# Side-chain preferences of a minibinder against a cyanobacterial NUDIX protein

The target was a NUDIX domain-containing protein from Cyanobacteriota, or possibly one domain of it: MKPIANIFTKGSTTQISVAVAILVQKGQYLLQLRDEIPTIVYPGVWGLFGGHLENGETPEAGIERELWEEIGYCPSDLTLFGCYGDIRVLRYVFHGCLDVPLTALSLQEGWDMQLWGVDEIFKGERLSDCSGDCRPIAQPHRTILNDFLRIYPQNC

The starting design was a 65-residue minibinder: MEFEYPLEYGGRVYEVYVEVVIDEEGNPSIFVTPVEKYRSEKNNRMLKQVIDEVMELVREAAEAQ

The predicted pose of the binder on its target:
């Protein structure tokens, strides 16, 4: 019998946990252009800041740590938008306001970062000055952003 | 597919918003929104429990066919 069992893992330790953040400023959304490195997932495409949770780390602690590591900034009042789960990944999605200009951020991981308008998110791709070409949003993060735009009216 | 799911947690029942999408390989992907307005460890555990329970229901439905 082929393992349907892979599809029916009962919340076992084989499922990884990650946290990501939707950072909003004046109706625009901060995305990271991921490094174009063959050994990472979704190389050279736009996505949300965040990463894997460490053992025993709460999603709240993890996303705060990742934001400090990646851009040197964390909103003081991140709010859980929701959670996406499949057999492989449990993804916690937070959102918060970016209360500082981009020039106050220190991009320490990734190739580029840009504020995206709603129309650009719906198109799903944008030119990067750093890469010199148009790059798409990673599909899981595009899904998250579309869901967020549908469910939460913008207030930043 | 979207529905409200009755989560039993701490002796109470909560209605939780759930979306389920089945991919081309038959694998479910489940989206849930917070049970409570504010962040807390309880909220995270509740959402994870909903995901686990809904995944089990999808597995049971697939086996019934």

All structures and binding effects described here were computed rather than measured, and they may be mistaken.

The site centred on the target strand running from L80 to D86. The binder's third strand paired with it, I30 and V32 forming backbone hydrogen bonds to target G85 and C83. Binder F31 lay against target F81, Y84 and I151, while the binder's second helix stretched across the site from target P59 and Y92 to F8. Each mutant was compared with the parent sequence, meaning the best design up to that point.

## The paired strand and its surroundings

The first swap, E2R, reversed a charge on the binder's first strand, where E2 had no lasting contact with the target. Introducing it gave no real shift in predicted binding, and it was not kept. R2 likewise found no partner, although binder T33 gained a hydrogen bond to the backbone of target F81 and binder P34 lost contact with that residue.

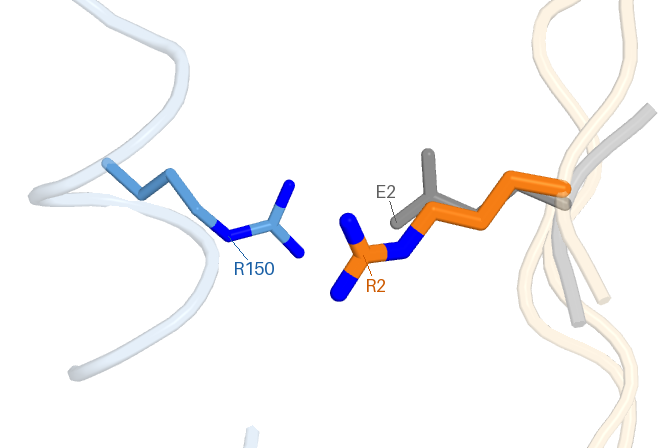
The E2R swap with target R150, showing the old side chain in gray, the new one in orange and the target in blue. Each close-up shows one of several predicted models, with close polar atoms joined by dashes; the description keeps to bonds found in a majority of the models.

The next mutant combined V32H with V58F. Binder V32 rested its side chain on target C83, whereas V58, in the second helix, only grazed target F8. When these swaps were put into the binder, predicted affinity fell steeply. No reliable bound arrangement emerged, and either larger side chain could have been responsible.

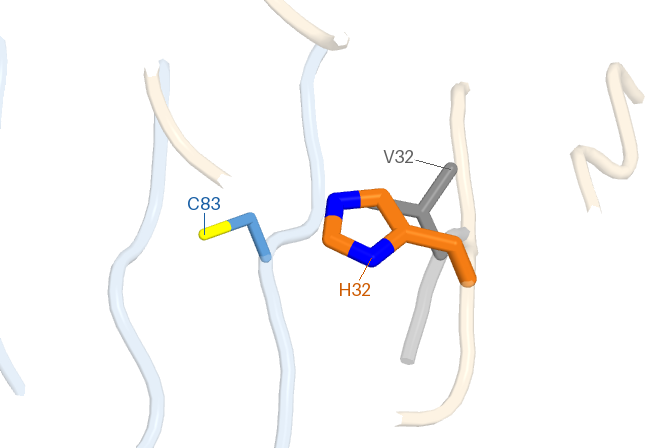
The V32H swap with target C83.

V32L changed only the valine that lay against target C83. This swap greatly reduced predicted affinity, and the binder could not be placed with confidence. Leucine is also hydrophobic but reaches farther than valine, which suggested that there was little room beside the paired backbones.

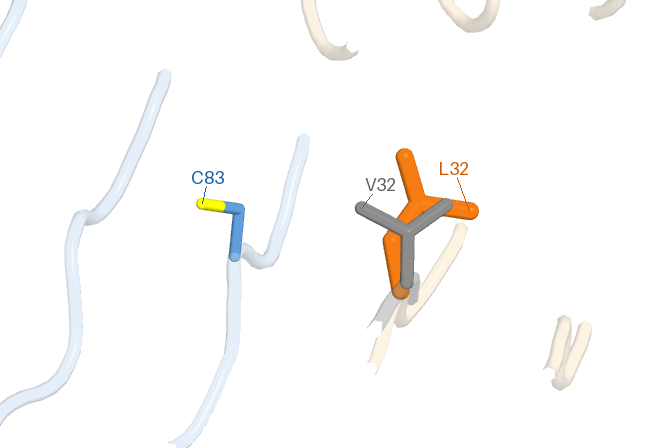
The V32L swap with target C83.

Near the start of the third strand, N27V replaced an asparagine that brushed target I7. Introducing it left modelled binding about where it was. The valine made no persistent contact, so the original touch probably contributed little.

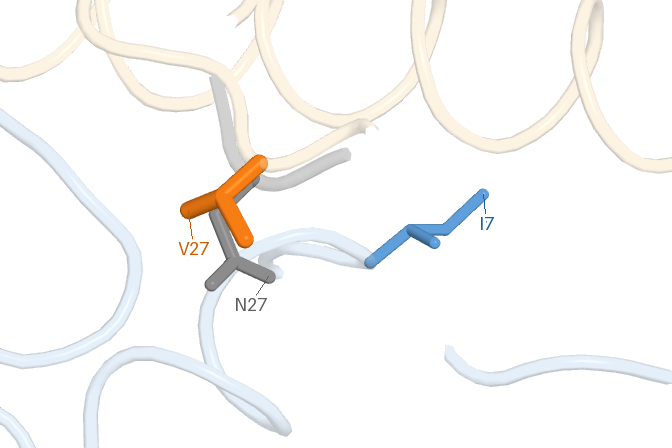
The N27V swap with target I7.

In the second helix, I51W replaced an isoleucine seated on target C83 and G85. With tryptophan in the binder, expected affinity dropped sharply, and no dependable complex was obtained. The helix probably lay too close to the target strand to admit an indole ring.

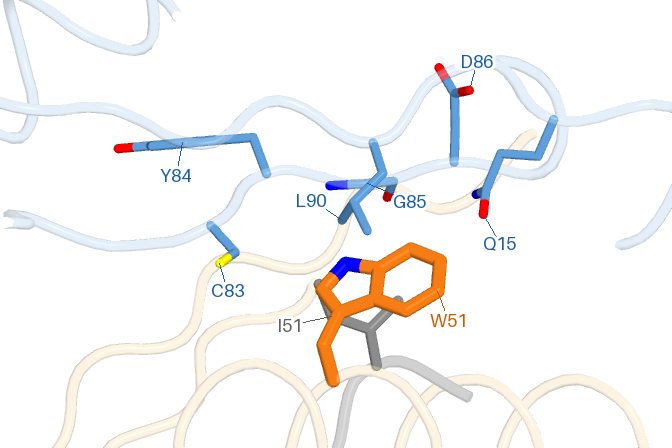
The I51W swap with target Q15, C83, Y84, G85, D86 and L90.

Farther along that helix, R59K exchanged an arginine lying against target F8 for another positive residue. The swap was essentially neutral for predicted affinity. Lysine did not maintain the contact, which implied that it was dispensable.

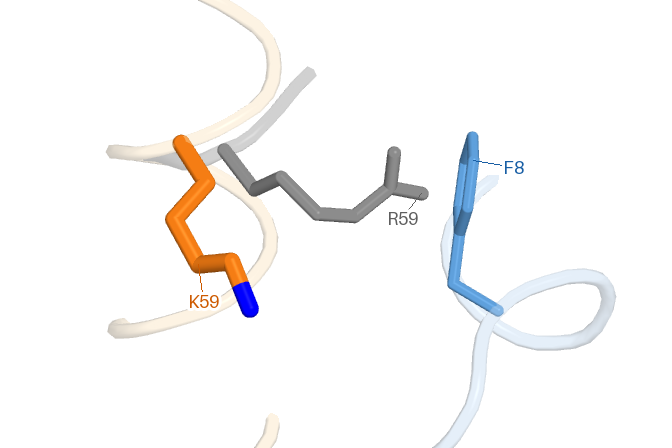
The R59K swap with target F8.

F31N and V32A together altered the middle of the paired strand, where F31 met target F81, Y84 and I151 and V32 met C83. Introducing them brought a large decline in computed binding, with no trustworthy placement of the binder. Putting a small polar group into a hydrophobic cluster was a plausible cause, although this mutant did not separate the swaps.

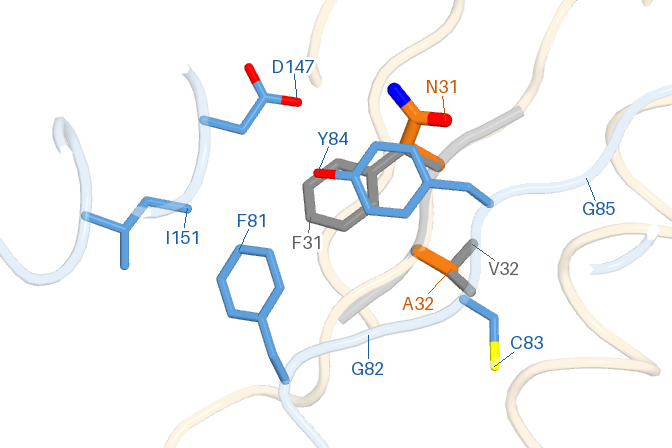
The F31N and V32A swaps with target residues including F81, C83, Y84 and I151.

S29T, made with the starting design still as the parent sequence, added a methyl group to a serine that lightly touched target G85 and D86. When it was put into the binder, predicted affinity rose greatly, and the mutant became the parent sequence. T29 only skimmed target Y84, G85 and D86, so the contacts did not explain the size of the gain. Threonine's preference for extended backbones may have steadied the strand.

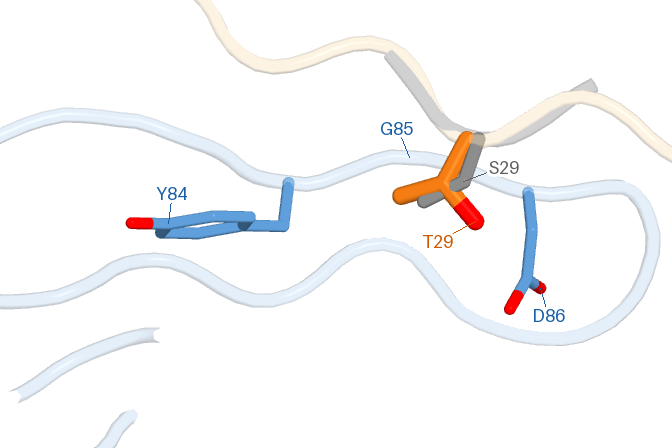
The S29T swap with target Y84, G85 and D86.

V32G removed the binder side chain that rested on target C83. The swap severely reduced modelled affinity and was rejected. The backbone hydrogen bond to C83 survived, but the binder shifted on the target. Glycine's flexibility may have loosened the strand, suggesting that this position needed a side chain, though a compact one.

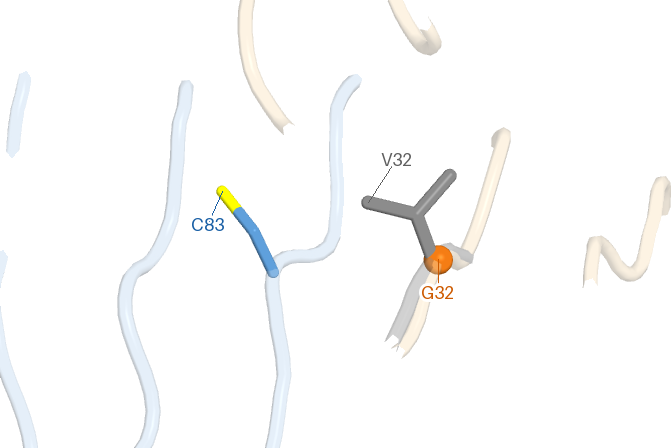
The V32G swap with target C83.

## The start of the second helix and the rim

V32A was next paired with N44W. Binder V32 lay on target C83, while N44 lay against target P59 and Y92 and hydrogen-bonded to E60. Introducing the pair improved predicted binding, and both swaps joined S29T in the parent sequence. A32 kept the backbone bond but lost the side-chain packing, and W44 retained the asparagine's partners.

Elsewhere, binder T33 bonded to the backbone of target F81, binder R39 reached target Y152 and the backbone of I151, and binder P34 left target L80 and F81. A broad ring may have covered P59 and Y92 better, but neither swap could be credited alone. The tolerance of alanine here did point toward F31N as the likelier cause of the earlier decline.

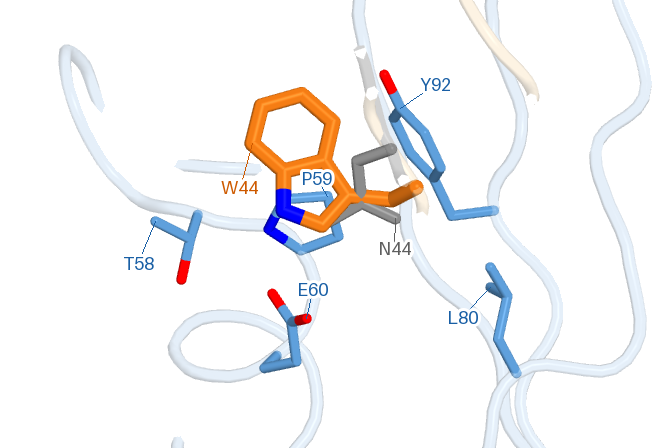
The N44W swap with target T58, P59, E60, L80 and Y92.

G26F placed a ring at the start of the third strand, where glycine had no stable target contact. With it in the binder, expected affinity held, and the parent sequence was retained. F26 reached target P3, while binder R39 lost its bond to target I151. The new contact may have been too peripheral to matter.

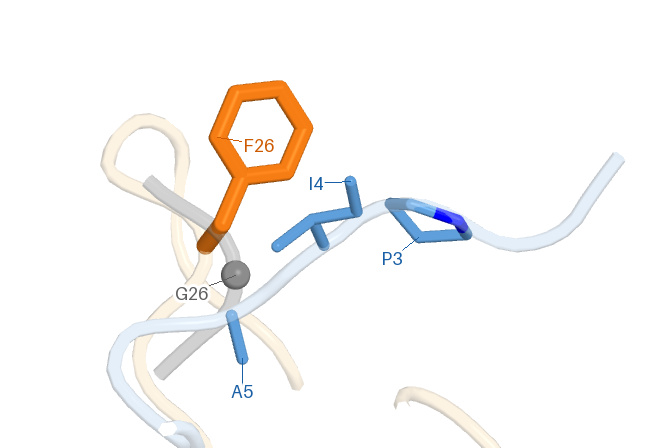
The G26F swap with target P3, I4 and A5.

Another mutant combined E2R, at a position free of steady contacts, with W44H, where tryptophan engaged target P59, E60 and Y92. The swaps were about neutral for computed affinity and were not adopted. H44 kept those interactions and added packing against target T58 and E60, so a smaller ring seemed adequate. R2 sat near the like charge of target R150, and binder F31 lost a contact with target D147.

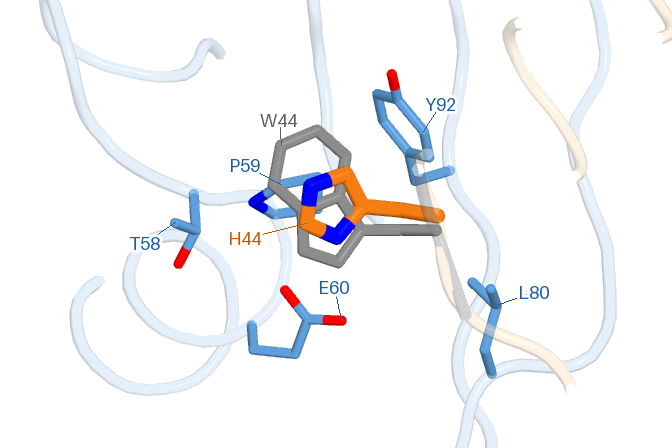
The W44H swap with target T58, P59, E60, L80 and Y92.

In the loop before the second helix, K42V replaced a lysine that lay on target T79 and hydrogen-bonded to the backbone of L78. Introducing it gave an improvement in predicted binding, and it was carried forward. V42 merely grazed target L80, and binder R39 lost its bond to target I151, so the contacts offered no explanation. Holding a flexible, charged lysine at the interface may have cost more than its interactions returned.

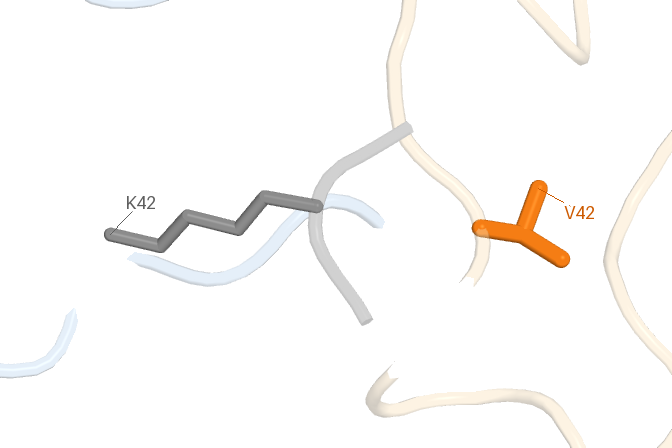
The K42V swap, with the old binder laid onto the new pose.

## The far end of the second helix and the adjoining strand

R59F put an aromatic ring in place of the arginine resting on target F8. When it entered the binder, modelled affinity stayed level, and the parent sequence stood. F59 touched target I4, F8 and I87, and binder M55 also reached F8. Extra hydrophobic contact at this edge apparently offered little.

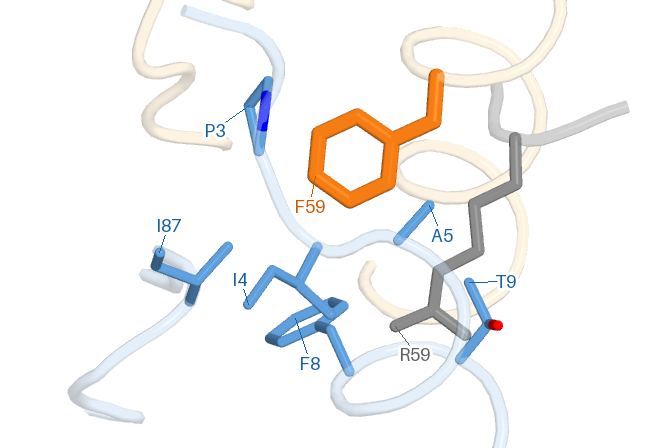
The R59F swap with target residues including I4, F8 and I87.

I30V shortened a strand residue whose backbone bonded to target G85. The swap had little effect on predicted affinity and was set aside. The bond persisted, as might be expected when one strand-favoring residue replaces another in a backbone interaction.

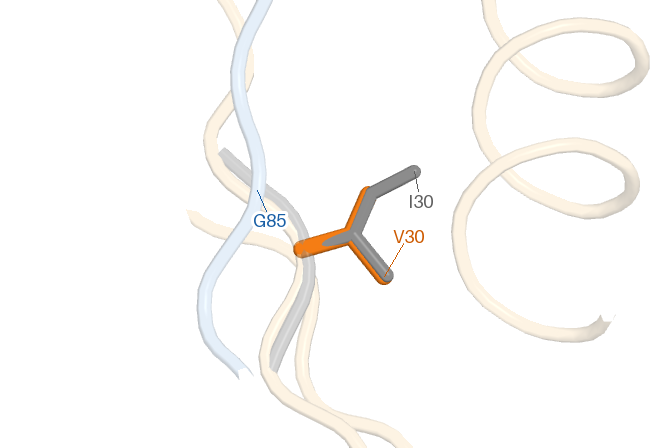
The I30V swap with target G85.

E25Q removed the charge from a binder loop residue with no regular target partner. Introducing it produced no appreciable shift in computed binding, and it was not kept. Glutamine also stayed clear of the target, presumably facing solvent.

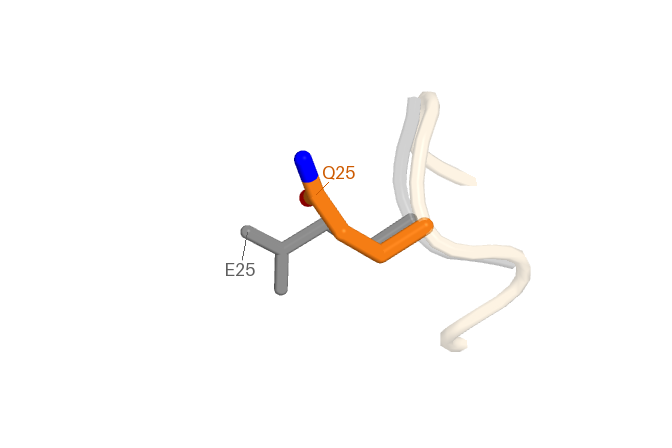
The E25Q swap in the binder.

T33M and M55L were made together. Binder T33 hydrogen-bonded to the backbone of target F81, and M55 lay against target D86. With both swaps in place, expected affinity held, leaving the parent sequence unchanged. M33 traded the bond for packing on target F81 and I151, L55 stayed on D86, and binder F31 lost contact with target D147. These gains and losses may have balanced.

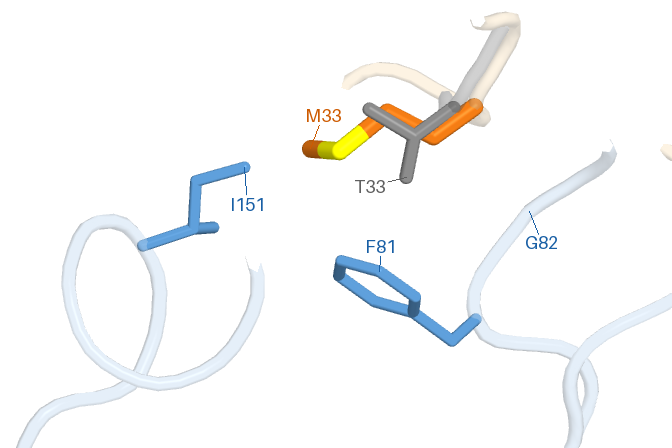
The T33M swap with target F81, G82 and I151.

W44H was also combined with R59E, altering the tryptophan at target P59, E60 and Y92 and the arginine at target F8. The pair was roughly neutral for predicted affinity and was not adopted. Histidine again covered target T58, P59, E60 and Y92 and bonded to E60, while E59 made no sustained contact. Position 59 thus appeared largely indifferent to charge.

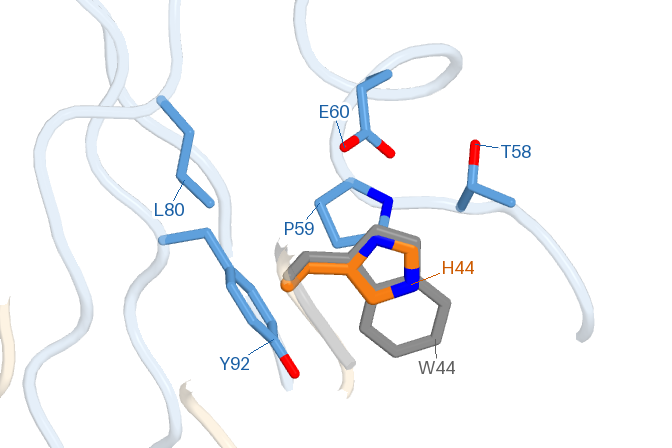
The W44H swap with target T58, P59, E60, L80 and Y92.

## The interface as a whole

The best design carried S29T, V32A, K42V and N44W. It had a confidently modelled interface and was predicted to bind far better than the starting design. Its sequence was: MEFEYPLEYGGRVYEVYVEVVIDEEGNPTIFATPVEKYRSEVNWRMLKQVIDEVMELVREAAEAQ

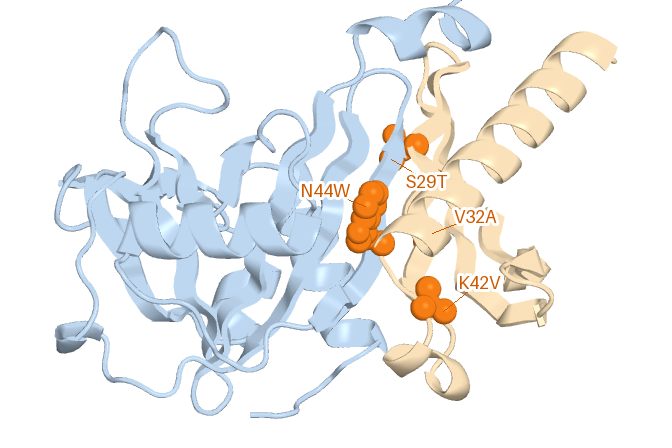
The whole final complex, with the target in pale blue, the binder in pale orange and the side chains that differ from the start as orange spheres.

The predictions favored a binder that paired its backbone with target G85 and C83 through positions 30 and 32. Along that strand they favored threonine at 29, isoleucine or valine at 30, and a compact valine or alanine at 32, with phenylalanine at 31 set against target F81, Y84 and I151. In the second helix, aliphatic L47 and I51 covered the target strand. A ring capable of hydrogen bonding, tryptophan or histidine, suited position 44 beside target P59, E60 and Y92, although it was never tested alone. Valine was preferred to lysine at 42.

Binder positions 2, 25, 26, 27 and 59 tolerated the swaps tried without clear benefit. The changes to avoid, according to the predictions, lay at the centre of the site: glycine or a side chain larger than valine at 32, a bulky ring at 51, and probably a small polar residue at 31.